# Reviewing a Nanobody Interface on a MORN Repeat Protein

The target is a MORN repeat protein from Streptomycetaceae, and the sequence shown may be only one domain of it. The binder is a nanobody of 114 residues. Both chains are numbered sequentially from their first residue, so the nanobody numbers follow no antibody scheme.

Target sequence: MQRINFDDPDVGKDEDLRVVYRDELFTGEVEEFAGDARVALSTYRDGVPDGPTIEWYPDGTLRSKGSLRMGQVVGEFKDWHPNGVLAVSRIFDERTTLVEHYEWDRNGLPTLTWRFADEEAAHSAW

Starting nanobody: QVQLVESGGGLVQAGGSLRLSCAASGSTSGIGMMGWYRQAPGKQRELVAAINSGGNIQYADSVKGRFTLSRDNAKNTVYLQMNSLKPEDTAVYYCNVLTRTSYWGQGTQVTVSS

Predicted structure:
Amino acid sequence: MQRINFDDPDVGKDEDLRVVYRDELFTGEVEEFAGDARVALSTYRDGVPDGPTIEWYPDGTLRSKGSLRMGQVVGEFKDWHPNGVLAVSRIFDERTTLVEHYEWDRNGLPTLTWRFADEEAAHSAW
Amino acid sequence: QVQLVESGGGLVQAGGSLRLSCAASGSTSGIGMMGWYRQAPGKQRELVAAINSGGNIQYADSVKGRFTLSRDNAKNTVYLQMNSLKPEDTAVYYCNVLTRTSYWGQGTQVTVSS
Repeated sequence: MQRINFDDPDVGKDEDLRVVYRDELFTGEVEEFAGDARVALSTYRDGVPDGPTIEWYPDGTLRSKGSLRMGQVVGEFKDWHPNGVLAVSRIFDERTTLVEHYEWDRNGLPTLTWRFADEEAAHSAW
Repeated sequence: QVQLVESGGGLVQAGGSLRLSCAASGSTSGIGMMGWYRQAPGKQRELVAAINSGGNIQYADSVKGRFTLSRDNAKNTVYLQMNSLKPEDTAVYYCNVLTRTSYWGQGTQVTVSS
């Protein structure tokens, strides 16, 4: 799998925001750096986000992780606090609909809890 | 890093319309979703509308049929057209961009008077 740097002067985007490398739609991985530290790695197919996407804090600890399919968010997207505690979890179904959203503070205490199923059950109880 | 510029909020009477915009700039590769959340006093943030990079749009049930989200791909900009506004739509509206992690705008106040 080819891997290119986001800052490569041959990397661009077309009018549909697809990634182009040397005038061709790119398939492979794109990495981004902050100074010497890699801070992101994203996966593309024919210039469209498709596959794993990962972000790190500059010290190398995991910041976020998720995946896309044909440019669409699917499954679970997670963010972590710098101390390694899970901060955000969003869950998208196969129709790319957000169905669950959770947040926690740096101590792991819940600060947001939302589920589509809970809203649908409450609505139906009427 | 991603920078967000929001505009379009304000005061409007019930039944009126407003249009919000949010432009993203900076490290915008890999944007998976752009949209709007809102937060009324004493409530947690809630999703209003979001569009993913493939073009699918999700709306909150409370705004379906009244609000329309659209995107200008060339400008990395989303617009929220808000019609038939109700007092319960009063909130601070926050632009949200998901690349791998969330970026949030500063918020724009929307106030709907009866």

Every structure described here is modelled, and every gain, loss or tie is a computational estimate, not a measurement.

## The site and the starting contacts

The nanobody lies across strands and loops of the target. In the starting model, CDR1 is near the target's Phe6, Glu32 and Tyr44. CDR2 follows the stretch from Gly71 to Leu98. CDR3 reaches Glu55, Ser64, Phe77, Asp79 and Arg90. From the framework, the binder's Arg45 forms a salt bridge with the target's Glu103. Each candidate below changes one or two binder residues of the template, the best design so far.

## CDR2 along the Gly71 to Leu98 edge

The first candidate carries two replacements, Asn52 to Asp in CDR2 and Tyr103 to Leu in CDR3. Applied to the template, the pair is predicted to disfavor binding, so the template stays. Asn52 packs against the target's Gln72 and hydrogen-bonds to Thr96, while Tyr103 only grazes Glu55. The variant has no reliable modelled pose, so its new contacts are unknown. Asp52 may suffer from a negative charge with no positive partner evident, but the pair hides each share.

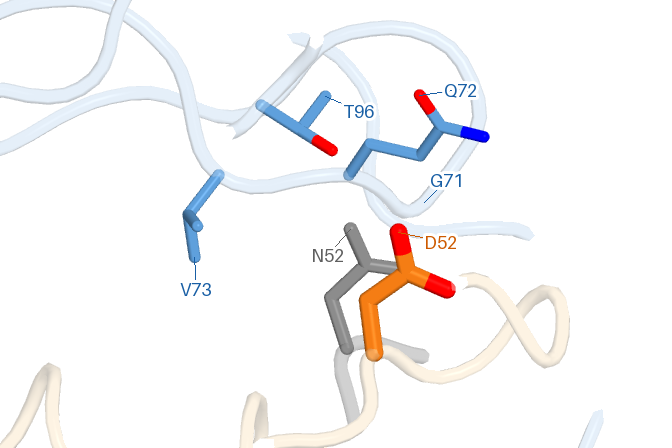
Asn52 to Asp, laid onto the earlier design's pose, with the target's Gly71, Gln72, Val73 and Thr96; old side chain gray, new one orange, target residues blue. Dashes in these pictures mark polar contacts in a single prediction; the discussion ignores those that don't recur across predictions.

The next candidate combines Gly54 to Ser with Gln58 to Ser, both in CDR2. It is likely a looser binder than the template, by prediction, and is not carried forward. Gly54 makes a backbone-to-backbone hydrogen bond with the target's Gly71. Gln58 packs on Thr97 and Leu98 and hydrogen-bonds to the backbone of Leu98. The model does not settle on a placement for the variant. Serine is shorter than glutamine and may not span the same gap, though Gly54 changes too.

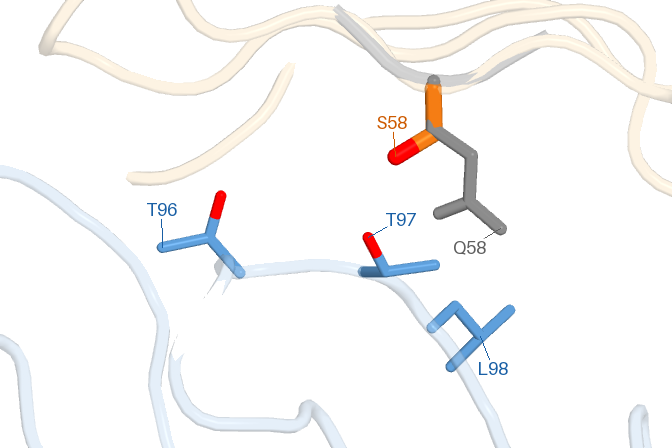
Gln58 to Ser, laid onto the earlier design's pose, with the target's Thr96, Thr97 and Leu98.

Gln58 to Ser appears again, now with Leu98 to Val in CDR3. The predicted affinity of this pair, set against the template, comes out behind, and the template is kept. The binder's Leu98 packs on the target's Phe77 and Arg90. Valine is still nonpolar but smaller, so it may fill that spot less well. Without a dependable pose, the loss cannot be divided between the two positions.

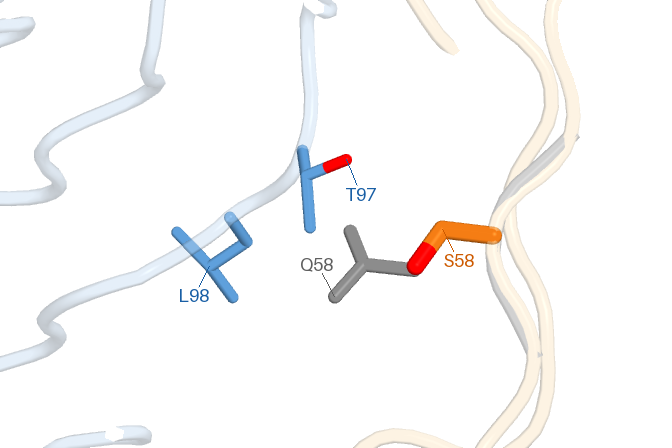
Gln58 to Ser, laid onto the earlier design's pose, with the target's Thr97 and Leu98.

## The tip of CDR3 and the turn of CDR2

This candidate has a single replacement, Thr101 to Tyr, in CDR3. Relative to the template, it is predicted to make the interaction with the target weaker, and the template stands. Thr101 packs on the target's Glu55 and hydrogen-bonds to Asp79. Tyrosine keeps a hydroxyl but is much larger, and its bulk may not suit this spot. The variant's own contacts cannot be read with confidence.

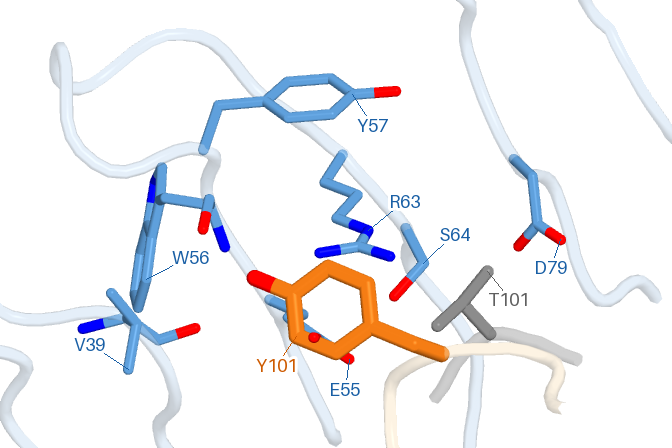
Thr101 to Tyr, laid onto the earlier design's pose, near the target's Val39, Glu55, Trp56, Tyr57, Arg63, Ser64 and Asp79.

Back in CDR2, Asn52 to Arg is paired with Gly54 to Leu. Modelled binding is hurt by the pair, which is dropped. The template's Asn52 touches Gln72 and Thr96, and its Gly54 bonds backbone to backbone with Gly71. Both new side chains are larger than the old ones, which may crowd this close contact. The pose is too uncertain to show which replacement matters more.

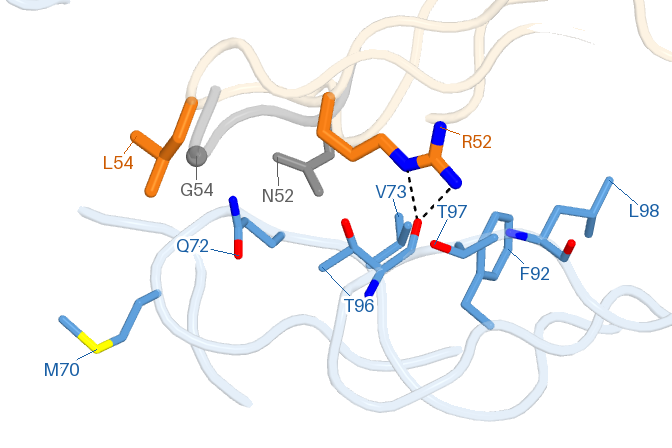
Asn52 to Arg and Gly54 to Leu, with the target's Met70, Gln72, Val73, Phe92, Thr96, Thr97 and Leu98.

## CDR1 above Val73 and beside Glu32

Here Gly32 in CDR1 is replaced by Asp. Applied to the template, Gly32 to Asp is predicted to disfavor binding, leaving the template unchanged. Gly32 makes only slight contact with the target's Leu68, Gly71 and Val73. A charged side chain beside mostly nonpolar neighbors probably pays a cost in lost water contacts. No trustworthy pose is available to test that reading.

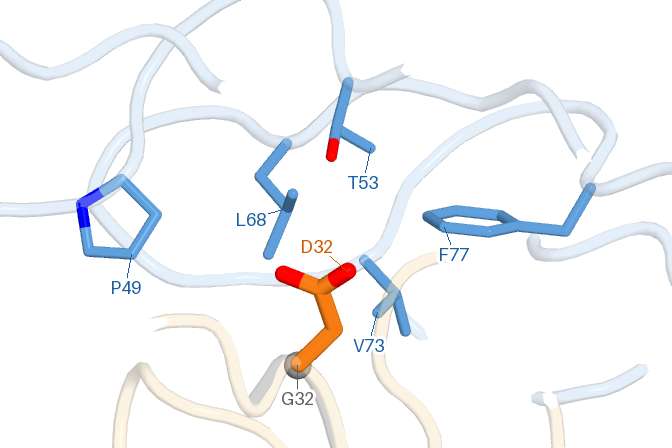
Gly32 to Asp, laid onto the earlier design's pose, with the target's Pro49, Thr53, Leu68, Val73 and Phe77.

The next replacement is Ser27 to Asn, also in CDR1. The variant is likely a tighter binder than the template, by prediction, and becomes the new template. Ser27 has little contact with the target's Glu32. Asn27 packs on Phe6 and Glu32 and hydrogen-bonds to Glu32. Elsewhere, the backbone of Gln1 gains a hydrogen bond to Glu32, and Thr28 gains one to Lys13. The longer polar side chain plausibly reaches a partner that serine does not.

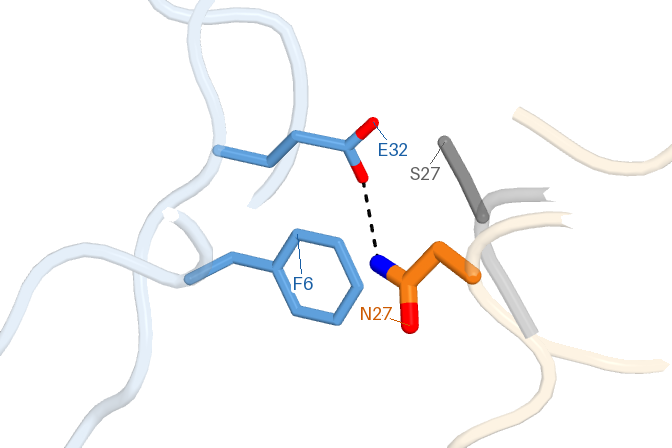
Ser27 to Asn, beside the target's Phe6 and Glu32.

On this template, Gly32 to Phe in CDR1 is combined with Leu98 to Glu in CDR3. The computed affinity of the pair, set against the template, comes out behind, so neither replacement is kept. Phe32 packs on the target's Val73, Arg90, Phe92 and Leu98. Glu98 forms a salt bridge with Arg90, but the contacts of the binder's Leu98 with Phe77 and Phe92 are gone. The new charge may not repay that nonpolar packing. The whole pose also shifts, so neither replacement can be judged alone.

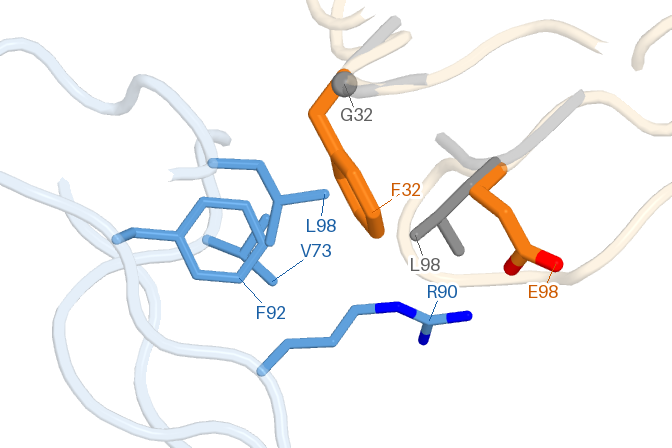
Gly32 to Phe and Leu98 to Glu, with the old binder laid onto the new pose, near the target's Val73, Arg90, Phe92 and Leu98.

## CDR3 at Arg90 and CDR2 at Leu98

Ser102 to Tyr is a single replacement in CDR3. Relative to the template, it is predicted to make the interaction far weaker, and it is rejected. Ser102 hydrogen-bonds to the target's Arg90, and its backbone does the same with Asp79. The small serine probably fits where a large aromatic ring does not. The model gives no firm placement for Tyr102.

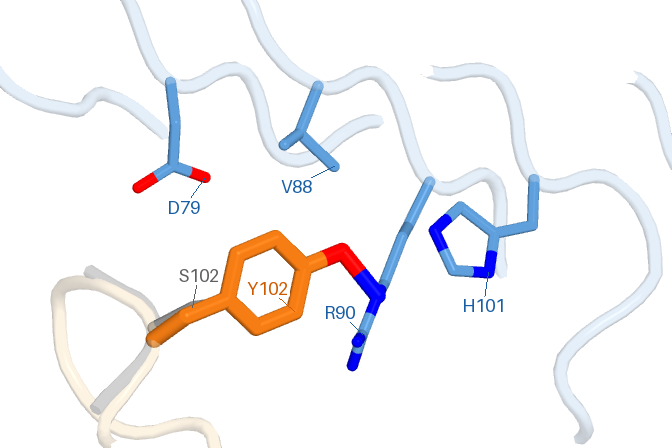
Ser102 to Tyr, near the target's Asp79, Val88, Arg90 and His101.

Gln58 to Ser is now made alone. Modelled binding is badly hurt, and the template remains. Gln58 packs on the target's Leu98 and hydrogen-bonds to its backbone; serine is probably too short to do both. The variant's pose is unclear, but the result isolates the position: this replacement is costly by itself on this template. It may therefore have contributed to the two earlier losses that included it.

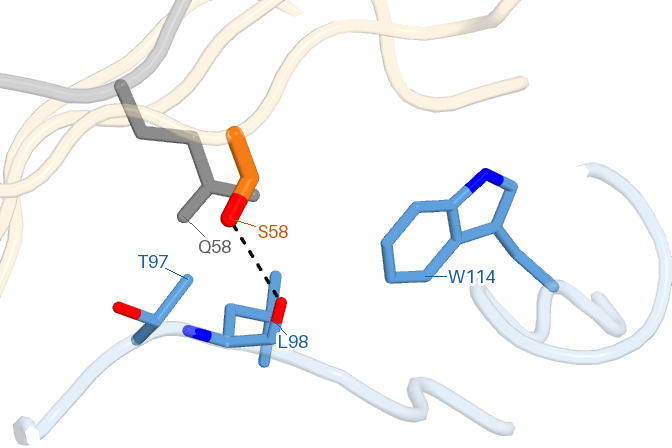
Gln58 to Ser, with the target's Thr97, Leu98 and Trp114.

## CDR3 between Glu55 and Arg63

This candidate replaces Arg100 in CDR3 with Val. Applied to the template, Arg100 to Val is predicted to favor binding, and it is carried forward. Arg100 has a salt bridge with the target's Glu55 and a backbone hydrogen bond to Ser64. Val100 lacks both but packs on Thr53, Glu55, Ser64, Lys65, Gly66 and Phe77. Nearby, Thr99 gains a hydrogen bond to Glu55, while Thr101 loses one to Asp79. A smaller side chain may simply sit closer to this surface.

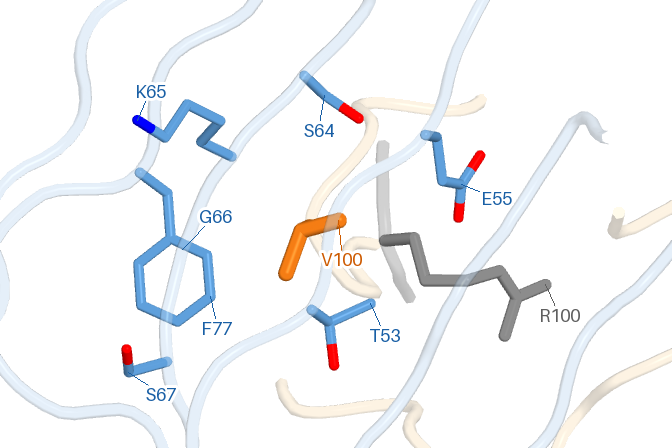
Arg100 to Val, with the target's Thr53, Glu55, Ser64, Lys65, Gly66, Ser67 and Phe77.

Two neighbors in CDR3 change together, Thr101 to Arg and Ser102 to Arg. The double variant is likely a much looser binder than the template, by prediction, and is discarded. Thr101 hydrogen-bonds to the target's Glu55 and Ser64 and packs on Arg63. Ser102 hydrogen-bonds to Asp79 and Arg90. Two added positive charges near Arg63 and Arg90 may be repelled, despite the acidic residues close by. The pose is unresolved, and so is each replacement's share.

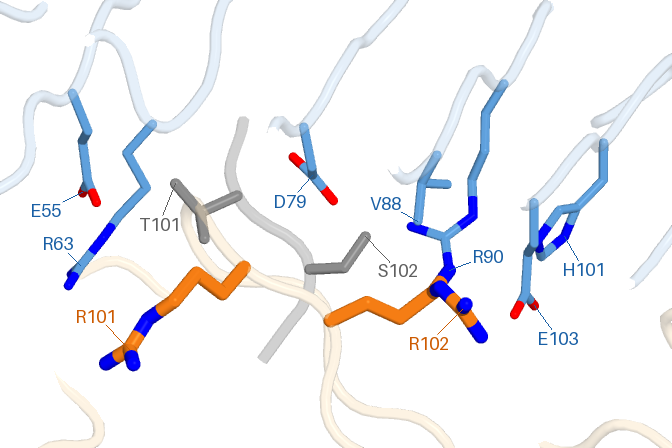
Thr101 to Arg and Ser102 to Arg, with the target's Glu55, Arg63, Asp79, Val88, Arg90, His101 and Glu103.

## CDR1 and CDR2 from Leu17 to Thr96

Gly32 to Asn in CDR1 is paired with Asn52 to Tyr in CDR2. The predicted affinity of the pair, set against the template, comes out ahead, and both replacements enter the new template. Asn32 packs on the target's Leu68 and Val73, where glycine only brushes Val73. Tyr52 gives up the hydrogen bonds Asn52 makes to Thr96, but packs on Phe92 and Thr96. Hydrogen bonds from Gln1 and Thr28 also disappear. Aromatic packing on Phe92 may outweigh these losses, though the pair cannot be split.

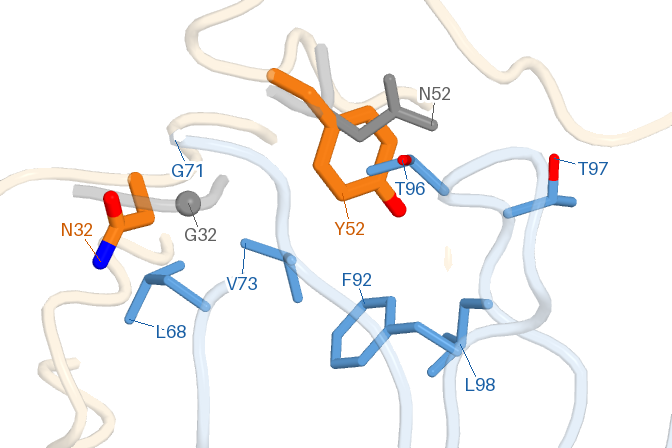
Gly32 to Asn and Asn52 to Tyr, with the target's Leu68, Gly71, Val73, Phe92, Thr96, Thr97 and Leu98.

Another pair joins Ser53 to Trp in CDR2 with Val100 to Ser in CDR3. Relative to the template, it is predicted to make the interaction much stronger, and it becomes the template. Ser53 hydrogen-bonds to the backbone of the target's Gly71. Trp53 packs on Leu17, Arg18, Val48, Pro49 and Gly71, and hydrogen-bonds to the backbone of Leu17. Ser100 loses contact with Phe77 but hydrogen-bonds to Ser64 and the backbone of Glu55. The large new aromatic surface is a plausible contributor, but no variant separates it from Ser100.

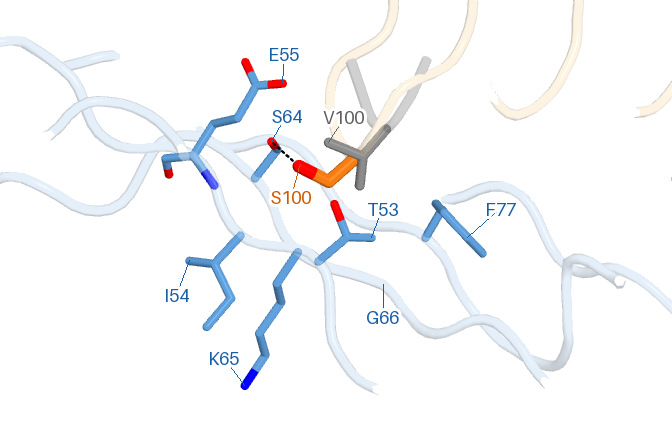
Val100 to Ser, with the target's Thr53, Ile54, Glu55, Ser64, Lys65, Gly66 and Phe77.

## CDR3 at Arg63 and CDR1 at Phe92

Thr101 to Phe tests the CDR3 position again. Modelled binding is neither helped nor hurt, so the template is retained. Phe101 loses the side-chain hydrogen bonds of Thr101 to the target's Glu55 and Ser64. It keeps the backbone bond to Ser64 and packs on Arg63, Ser64 and Asp79. Added packing may roughly offset the lost polar contacts.

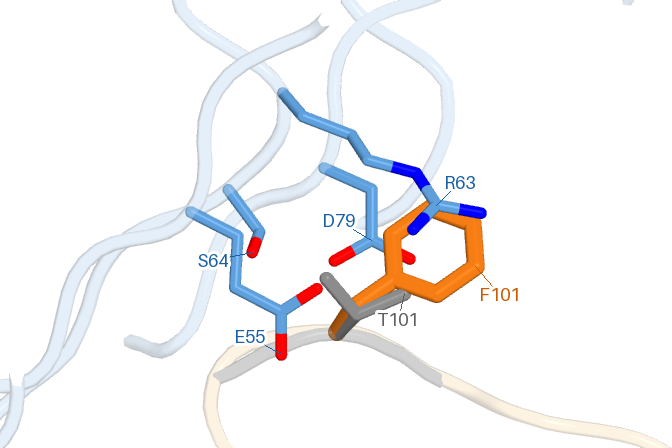
Thr101 to Phe, with the target's Glu55, Arg63, Ser64 and Asp79.

Met33 to Ile is a replacement in CDR1. Applied to the template, it is predicted to be binding-neutral, and the template does not change. Met33 lightly touches the target's Arg90 and Phe92, whereas Ile33 packs on Val73 and Phe92. Meanwhile, Tyr37 loses hydrogen bonds to Arg90 and His101, and Trp53 loses its bond to the backbone of Leu17. Better nonpolar contact may be balanced by these losses.

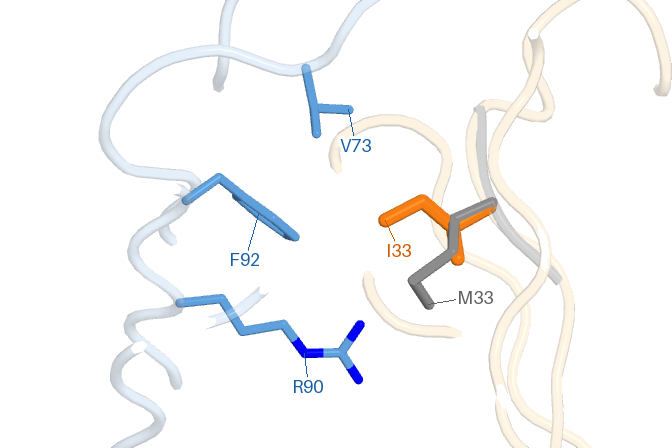
Met33 to Ile, with the target's Val73, Arg90 and Phe92.

## What this target wants from a binder

The best design overall is the template formed by the Ser53 to Trp and Val100 to Ser pair. It differs from the start by Ser27 to Asn, Gly32 to Asn, Asn52 to Tyr, Ser53 to Trp and Arg100 to Ser, and it is predicted to bind far better than the start.

Best design: QVQLVESGGGLVQAGGSLRLSCAASGNTSGINMMGWYRQAPGKQRELVAAIYWGGNIQYADSVKGRFTLSRDNAKNTVYLQMNSLKPEDTAVYYCNVLTSTSYWGQGTQVTVSS

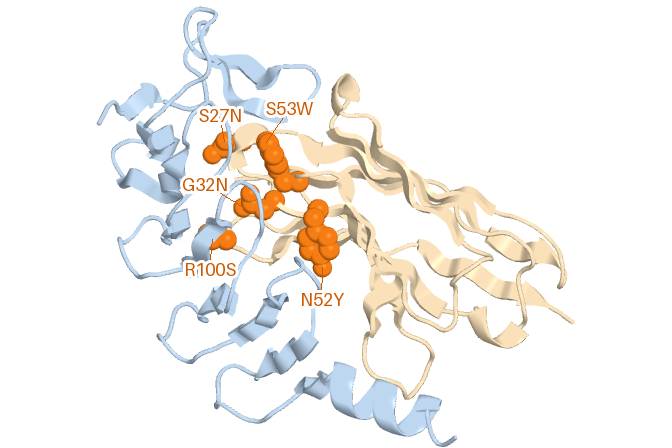
The whole final complex, with the target pale blue, the binder pale orange, and the side chains that differ from the start as orange spheres.

The predictions favor keeping Gln58 to hold the target's Leu98 and keeping Ser102 small and polar beside Asp79 and Arg90. These are the clearest lessons, since single replacements at both positions bring large predicted losses. Asn27 is also supported alone, as a polar partner for Glu32.

In CDR2, an aromatic residue at 52 near Phe92 and a tryptophan at 53 over Leu17 and Pro49 look favorable, but each arrives with a second replacement. Charged residues at 52 appear only in losing pairs. Gly54 is best left alone, with the same caution.

At position 100, compact side chains look preferable to arginine, and either valine or serine can serve. Position 101 accepts threonine or phenylalanine in the later template, while tyrosine does worse in the starting one. Arginines at 101 and 102 together are best avoided. Leu98 of the binder should probably stay, as both pairs that alter it fall behind. At 32, aspartate is unfavorable, while asparagine is acceptable alongside Tyr52. Position 33 tolerates either methionine or isoleucine.